# A nanobody against the helical face of a transport-associated domain

A glutamate sits on a helix of this target, a charged side chain with a tyrosine, a leucine and a valine on nearby turns. The protein is a transport-associated domain protein from Planctomycetales, and the binder is a 124-residue nanobody.

Target sequence: MASSEAKDIPQQARTALSNSSIHALREVSVELTSEAIVLSGRVATFYHKQLAQEVVRTVLNDYPLVNSIHVEYADSH

Starting nanobody: QVQLVESGGGLVQPGGSLRLSCAASGFNVDNGVVAWFRQAPGKEREGVSWLLVLLDLTTYVDSVKDRFTISRHNANNTVYLQMNMLKPEDTAIYYCAARELFSQVPGRNGMQYWGQGTQVTVSS

A model of the two together, with the target as the first chain:
Amino acid sequence: MASSEAKDIPQQARTALSNSSIHALREVSVELTSEAIVLSGRVATFYHKQLAQEVVRTVLNDYPLVNSIHVEYADSH
Amino acid sequence: QVQLVESGGGLVQPGGSLRLSCAASGFNVDNGVVAWFRQAPGKEREGVSWLLVLLDLTTYVDSVKDRFTISRHNANNTVYLQMNMLKPEDTAIYYCAARELFSQVPGRNGMQYWGQGTQVTVSS
């Protein structure tokens, strides 16, 4: 794996999420740790949490990923 | 029964172009990720391009960026790989692959379904 890919990895994920047609995905935060890309932030539904993960998997392929996004059920009882 | 059928491979001179097609049946490409992989003699199968169809999100391995384009035409459940400025190092068997969104089914290189492959040979 080329070293230049490692330097660009969190930015690739941020760009993909920020360009999404789905507004909720644009609010997801991305950090690179020594071991994985970590997704964080808050979304309204589990669907948006999972879709954010699919977006990042598509641009990073097999890069290790931890999905720490919090799901809010603001209208749920 | 999901089927992925590749076509469009062949022999081409360096600098030439080919367009690969992947026709899907039993699987709606709108609900998944469709990808192209390739395997050269003596090498492991490697990813080339990915399309998350729902969001029209495309990704390419660096070695083909700006030369290859993955796309989908509306209404025909078919994904294409346009390959331009072909080099001898692009010689390989090209495979179409797909997965459903949110699937955790075990599969090679994270893909659930695979085509049989089509040969691309770039040589004078």

Numbering runs sequentially along each chain and follows no antibody scheme. All structures and binding effects here are model predictions, and experiments might show something different.

That glutamate is the target's Glu54. In the starting design, the binder's CDR3 meets it with a salt bridge from Arg99 and contacts from Leu101 and Phe102. CDR2 lays its leucines over a largely nonpolar patch formed by the target's Ile22, Leu51, Val55, Thr58 and Val59.

## The CDR2 patch and the loop beyond the helix

The L57V, G110E variant is predicted to bind better than the starting design and becomes the running best. The binder's Leu57 reached the target's Val55, Thr58 and Val59, whereas valine keeps only Val55; position 110 makes no steady contact either way. The binder's Trp50 gives up the target's Asn61, but its Arg108 now lies against Leu60 and Asn61, and its Asn109 hydrogen-bonds to Asn61. A smaller residue at 57 may let CDR3 settle against this loop, though the swaps are not separated here.

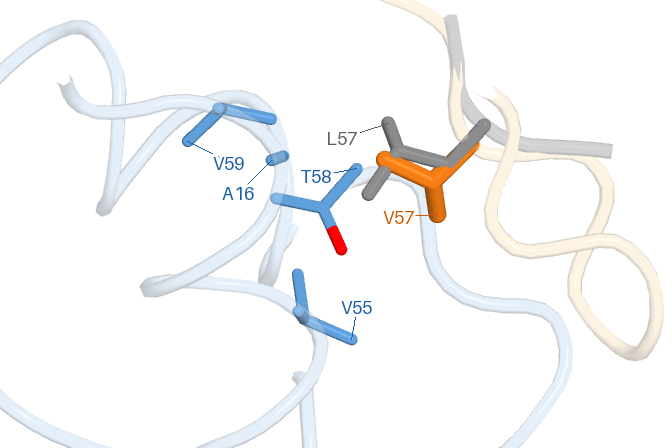
L57V near the target's Val55, Thr58 and Val59, with the old side chain gray, the new one orange and target residues blue. Throughout, dashed lines are the polar contacts of just the one model drawn; the discussion ignores those that don't recur across predictions.

The L52V, R108K variant looks, in the prediction, like a worse binder than the running best. The binder's Leu52 spans the target's Glu54, Val55 and Thr58, and valine reaches only Val55. Lys108 makes backbone hydrogen bonds with the target's Arg57 and Leu60 but loses the arginine's contacts with Asn61 and Asp62. Either loss could be responsible.

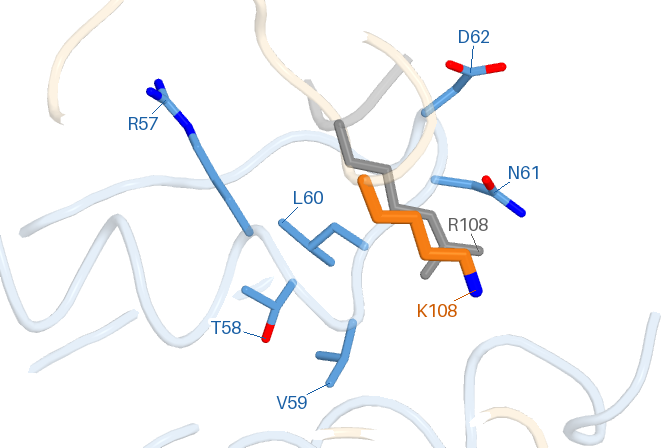
R108K beside the target's stretch from Arg57 to Asp62.

If D56S and P106R are applied, predicted binding stays flat, and neither is kept. The binder's position 56 has no steady partner before or after. Pro106 only grazed the target's Arg57, while Arg106 forms a backbone hydrogen bond with it, to no evident net benefit.

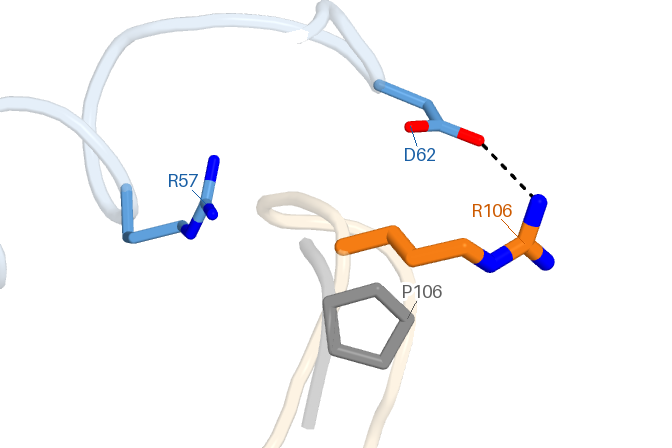
P106R with the target's Arg57 and Asp62.

Were the binder to take on L52F and S103N, the expected result would be a large loss of binding. Leu52 sat against the target's helix and Ser103 brushed its Glu54 and Arg57, but the variant cannot be placed with confidence, so there are no new contacts to explain the loss.

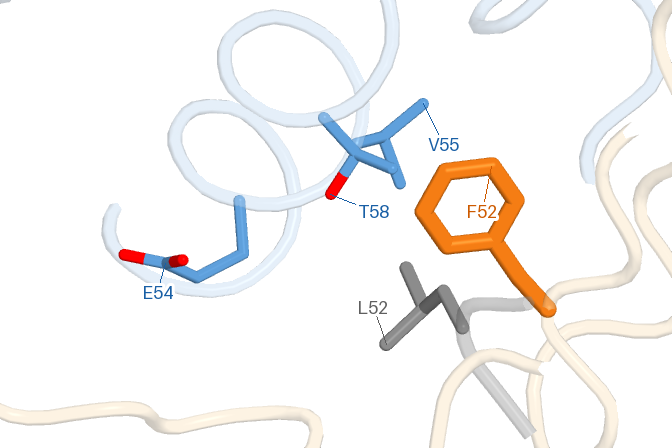
L52F with the target's Glu54, Val55 and Thr58.

## Around the target's Tyr47 and Glu54

With L55I and F102V present, the binder's modelled hold loosens sharply. Its residue 55 still meets the target's Ile22. Phe102, however, covered the target's Tyr47, Gln50, Leu51 and Glu54, with a backbone hydrogen bond to Glu54, and valine merely skims Gln50, Gln53 and Glu54. Losing the broad ring is the likelier cause.

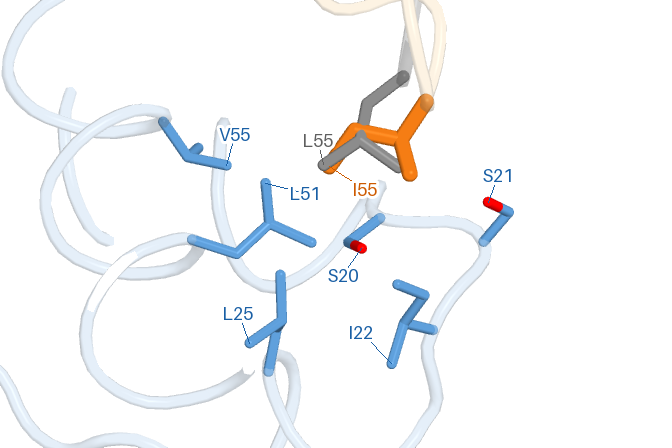
L55I among the target's Ser21, Ile22, Leu25 and Leu51.

The G32A, T58A, E110G variant is predicted to bind about as well as the running best, which stays. Of these binder residues only Thr58 had even a glancing contact, with the target's Val59, and none of the replacements has a steady one. Restoring Gly110 at no apparent cost suggests that L57V mattered more in the first trial.

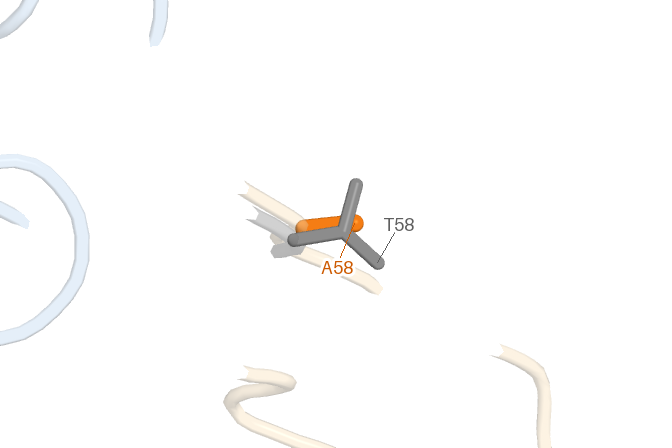
T58A, with no target residue close enough to be drawn.

The F102L, R108S variant looks like a far worse binder by prediction. Leu102 keeps the target's Tyr47 and Gln50 but loses Leu51 and Glu54. Ser108 gives up the target's Val59 to Asp62 stretch and only brushes Arg57. Two separate footholds shrink at once, which probably explains the size of the drop.

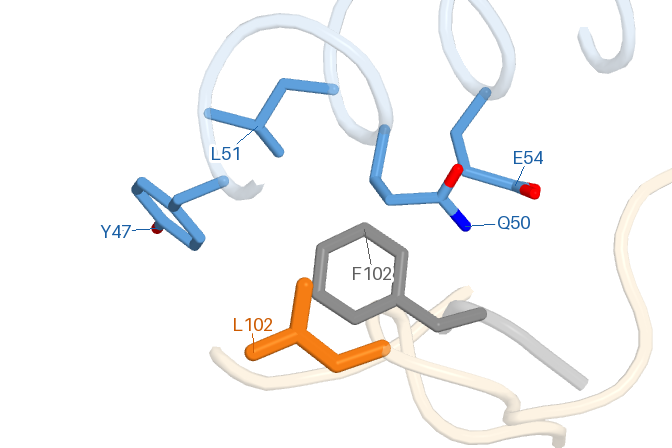
F102L with the target's Tyr47, Gln50, Leu51 and Glu54.

If L52I, L101Y and N109H are applied, computed binding falls steeply. The binder's Leu52 and Leu101 both rested against the target's Glu54, and its Asn109 hydrogen-bonded to Asn61 and Asp62. No reliable pose emerges, so the blame cannot be assigned.

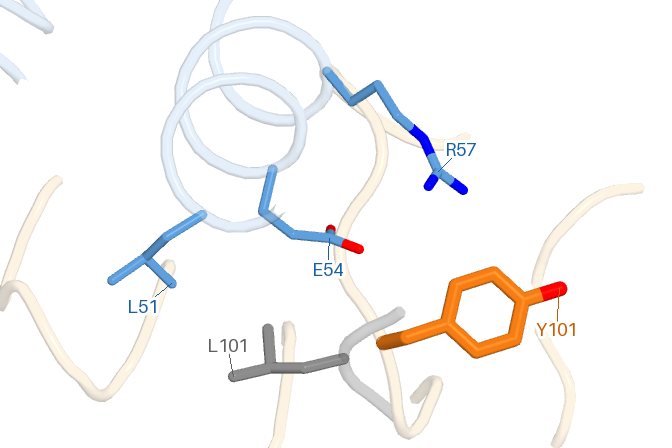
L101Y, with the variant laid onto the earlier design's pose, near the target's Leu51, Glu54 and Arg57.

## CDR3, from the helix to the target's Asp62

Were the binder to take on V33I and N109D, we would expect no real change in binding, and the running best stands. Ile33 grazes the target's Glu54 and Thr58 just as valine did. Asp109 gives up hydrogen bonds to the target's Asn61 and Asp62 and brings a like charge near Asp62. That sounds unfavorable, so the flat result suggests those bonds contribute little.

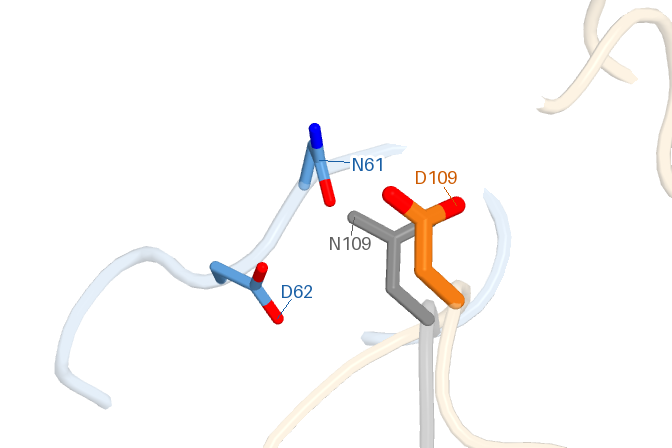
N109D beside the target's Asn61 and Asp62.

Given T59I, F102N and N109R, the predicted hold loosens, and the binder adopts a different pose. Its residue 59 extends from the target's Val59 to Ala16, Val55 and Thr58 as well, and Arg109 forms salt bridges with Glu54 and Asp62, although it comes close to the like-charged Arg57. Asn102 has no steady contact, and the gains apparently fail to make up for the ring.

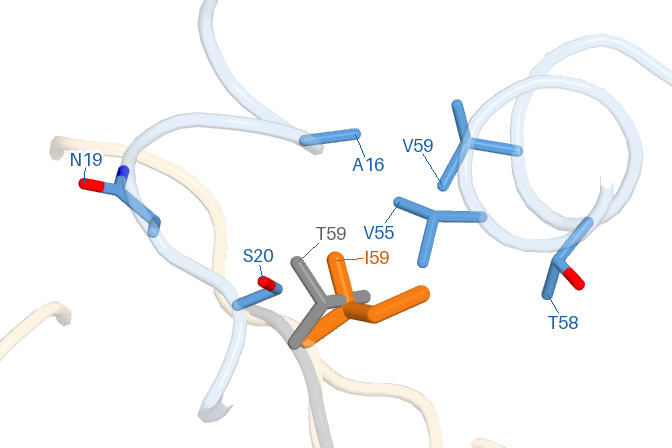
T59I, with the old binder laid onto the new pose, near the target's Ala16, Val55, Thr58 and Val59.

The F102S, S103F, N109R variant is predicted to bind far worse. In effect, the ring moves one position along CDR3: Phe103 finds the target's Tyr47 and Gln50 but not Leu51 or Glu54, while Ser102 hardly reaches Gln50. Arg109 again pairs with the target's Asp62 near Arg57. The pose shifts, and the binder's Arg108 loses the target's Leu60 and Asn61. A ring next door seems a poor substitute.

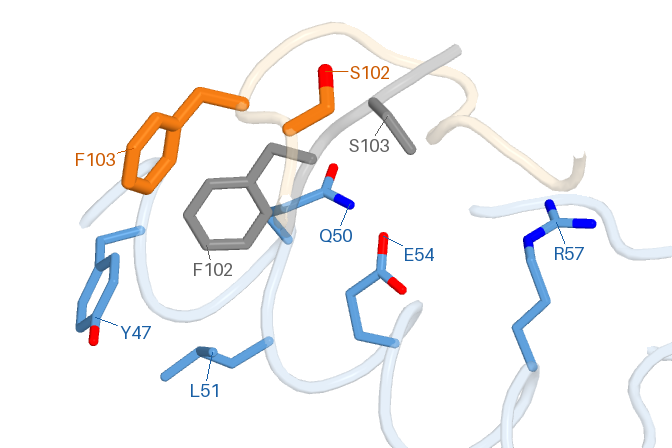
F102S and S103F with the target's Tyr47, Gln50, Leu51, Glu54 and Arg57.

The F102N, N109H variant looks, as modelled, like a much worse binder than the running best. His109 keeps a hydrogen bond to the target's Asp62, but Asn102 again makes no steady contact, and the binder's Val57 comes off the target's Val55. Since position 109 tolerated aspartate, the missing phenylalanine is the stronger suspect.

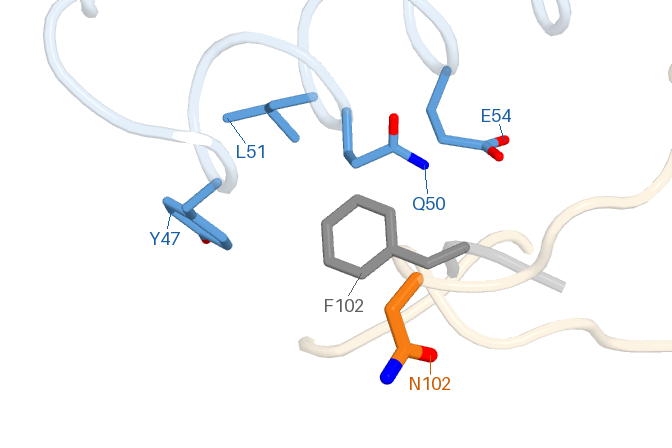
F102N with the target's Tyr47, Gln50, Leu51 and Glu54.

If E100R, P106R and G107S are applied, predicted binding goes up, and all three enter the running best. Gly107 only skimmed the target's Arg57 and Asp62, whereas Ser107 sits against Asp62 and hydrogen-bonds to it, a natural pairing of hydroxyl and carboxylate. Arg106 again forms its backbone hydrogen bond with the target's Arg57, which the binder's Val105 now also contacts, while Asn109 loses its bond to the target's Asn61. Because P106R brought no gain alongside D56S, the serine is an appealing explanation, but E100R may contribute despite having no steady contact.

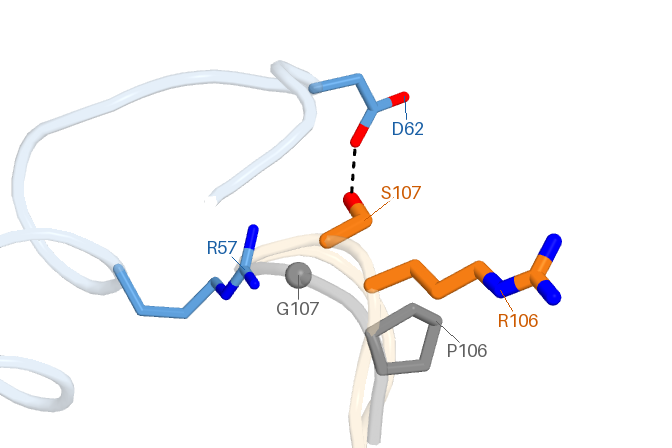
G107S and P106R with the target's Arg57 and Asp62.

## CDR2, CDR1 and the rim of the site

Were the binder to take on L52F and L54K, the computed result would be a loss of binding. Phe52 contacts the same target residues as leucine: Glu54, Val55 and Thr58. The binder's Leu54 brushed the target's Tyr47 and Leu51, and lysine brushes only Tyr47. A charge beside this nonpolar surface may be unwelcome, but the contacts explain little.

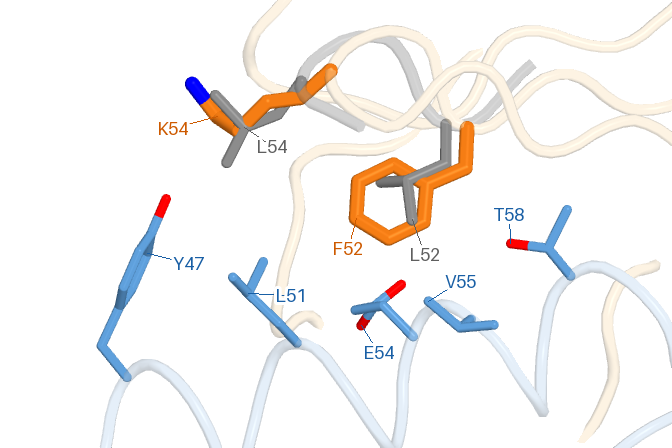
L52F and L54K with the target's Tyr47, Leu51, Glu54, Val55 and Thr58.

With G32A, V53P and T58A present, the hold is predicted to loosen greatly. None of these binder positions had a steady contact, and the variant yields no trustworthy pose. Both alanines were tolerated earlier, so suspicion falls on the proline, which could distort the CDR2 backbone next to Leu52.

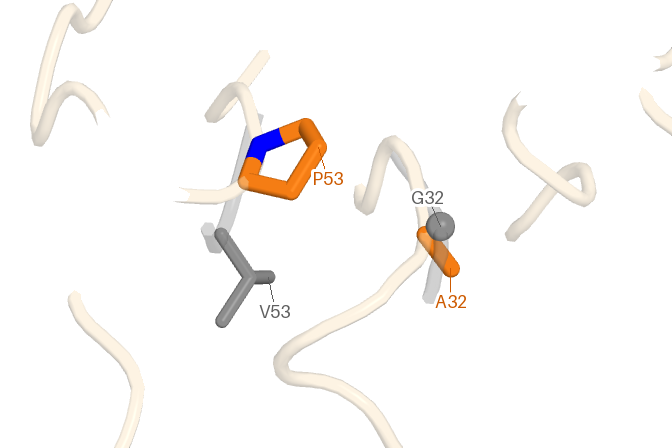
V53P and G32A, with the variant laid onto the earlier design's pose and no target residue close enough to be drawn.

The N28T, N31D, D56S variant is expected to bind about as well and is not carried forward. These binder positions make no steady contact before or after, which fits the lack of effect.

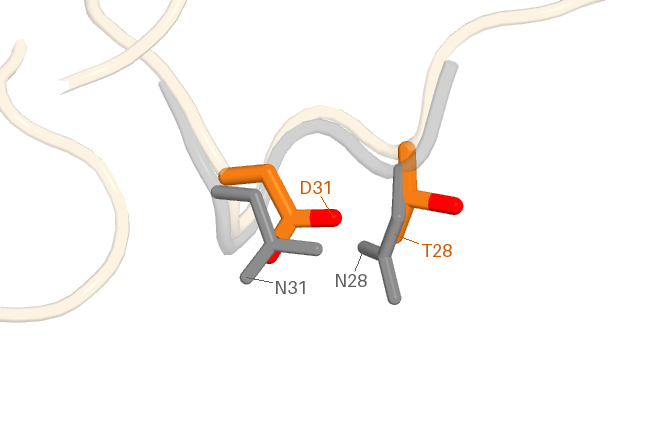
N28T and N31D, with no target residue close enough to be drawn.

The L54V, V57Y variant looks like a far worse binder in the model. The binder's Val54 brushes the same residues as leucine, but its Tyr57 leaves the target's Val55 for Ala16. Although Arg106 gains a salt bridge with the target's Asp62, Leu52 loses the target's Thr58, and Arg108 loses Val59 and Asn61. Bulk at binder position 57 may unseat its neighbors, consistent with the gain when leucine gave way to valine.

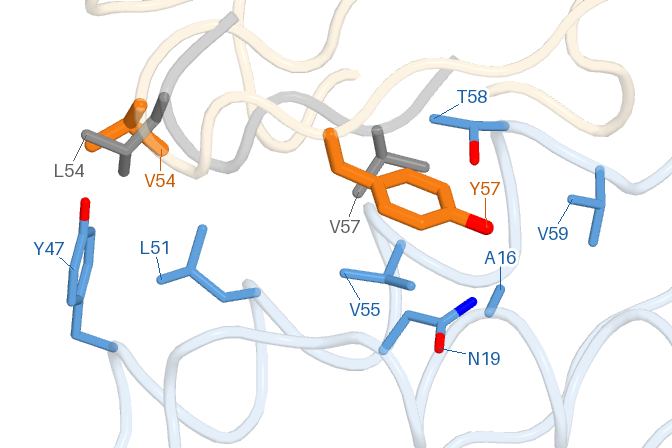
V57Y and L54V with target residues including Ala16, Tyr47, Leu51 and Val55.

If L54I, R106Y and S107L are applied, predicted binding goes down. The binder's Ile54 only grazes the target's Leu51. Tyr106 loses the hydrogen bond with the target's Arg57, and Val105 loses its contact there too. Leu107 still touches the target's Asp62 but has no hydroxyl to offer it. This charged edge seems to prefer polar partners.

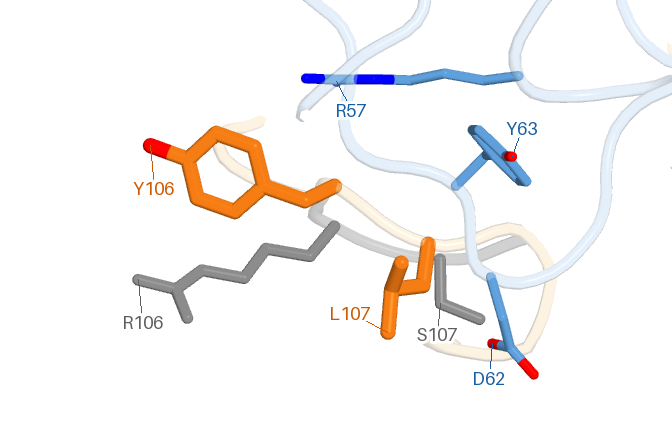
R106Y and S107L with the target's Arg57, Asp62 and Tyr63.

## The interface as a whole

The best design overall carries L57V, E100R, P106R, G107S and G110E. It is predicted to bind far better than the starting design, with a confidently modelled interface.

Final nanobody: QVQLVESGGGLVQPGGSLRLSCAASGFNVDNGVVAWFRQAPGKEREGVSWLLVLLDVTTYVDSVKDRFTISRHNANNTVYLQMNMLKPEDTAIYYCAARRLFSQVRSRNEMQYWGQGTQVTVSS

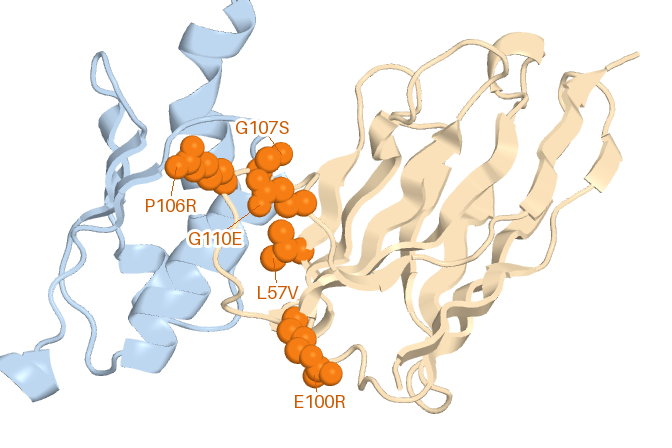
The final complex, with the target pale blue, the binder pale orange and side chains that differ from the start as orange spheres.

The predictions favor, above all, a phenylalanine at binder position 102, spanning the target's Tyr47, Gln50, Leu51 and Glu54. Every variant that replaced it fared worse, though always with other swaps present. The binder's Arg99 and Leu101 complete the surroundings of the target's Glu54, but the Arg99 salt bridge is untested.

In CDR2 they favor aliphatic side chains of modest size: Leu52 across the target's Glu54, Val55 and Thr58, Leu55 against Ile22, and a compact Val57 against Val55. At the end of the helix they favor hydrogen-bonding partners, with the binder's Arg106 at the target's Arg57, Ser107 at Asp62, and Arg108 reaching along Val59 to Asn61.

The changes to avoid, on this evidence, are shrinking or moving the ring at binder position 102, replacing Leu52 or Arg108, and putting a proline at 53, an aromatic at 57 or a nonpolar residue at 107. New salt bridges elsewhere do not appear to pay for losing these core contacts.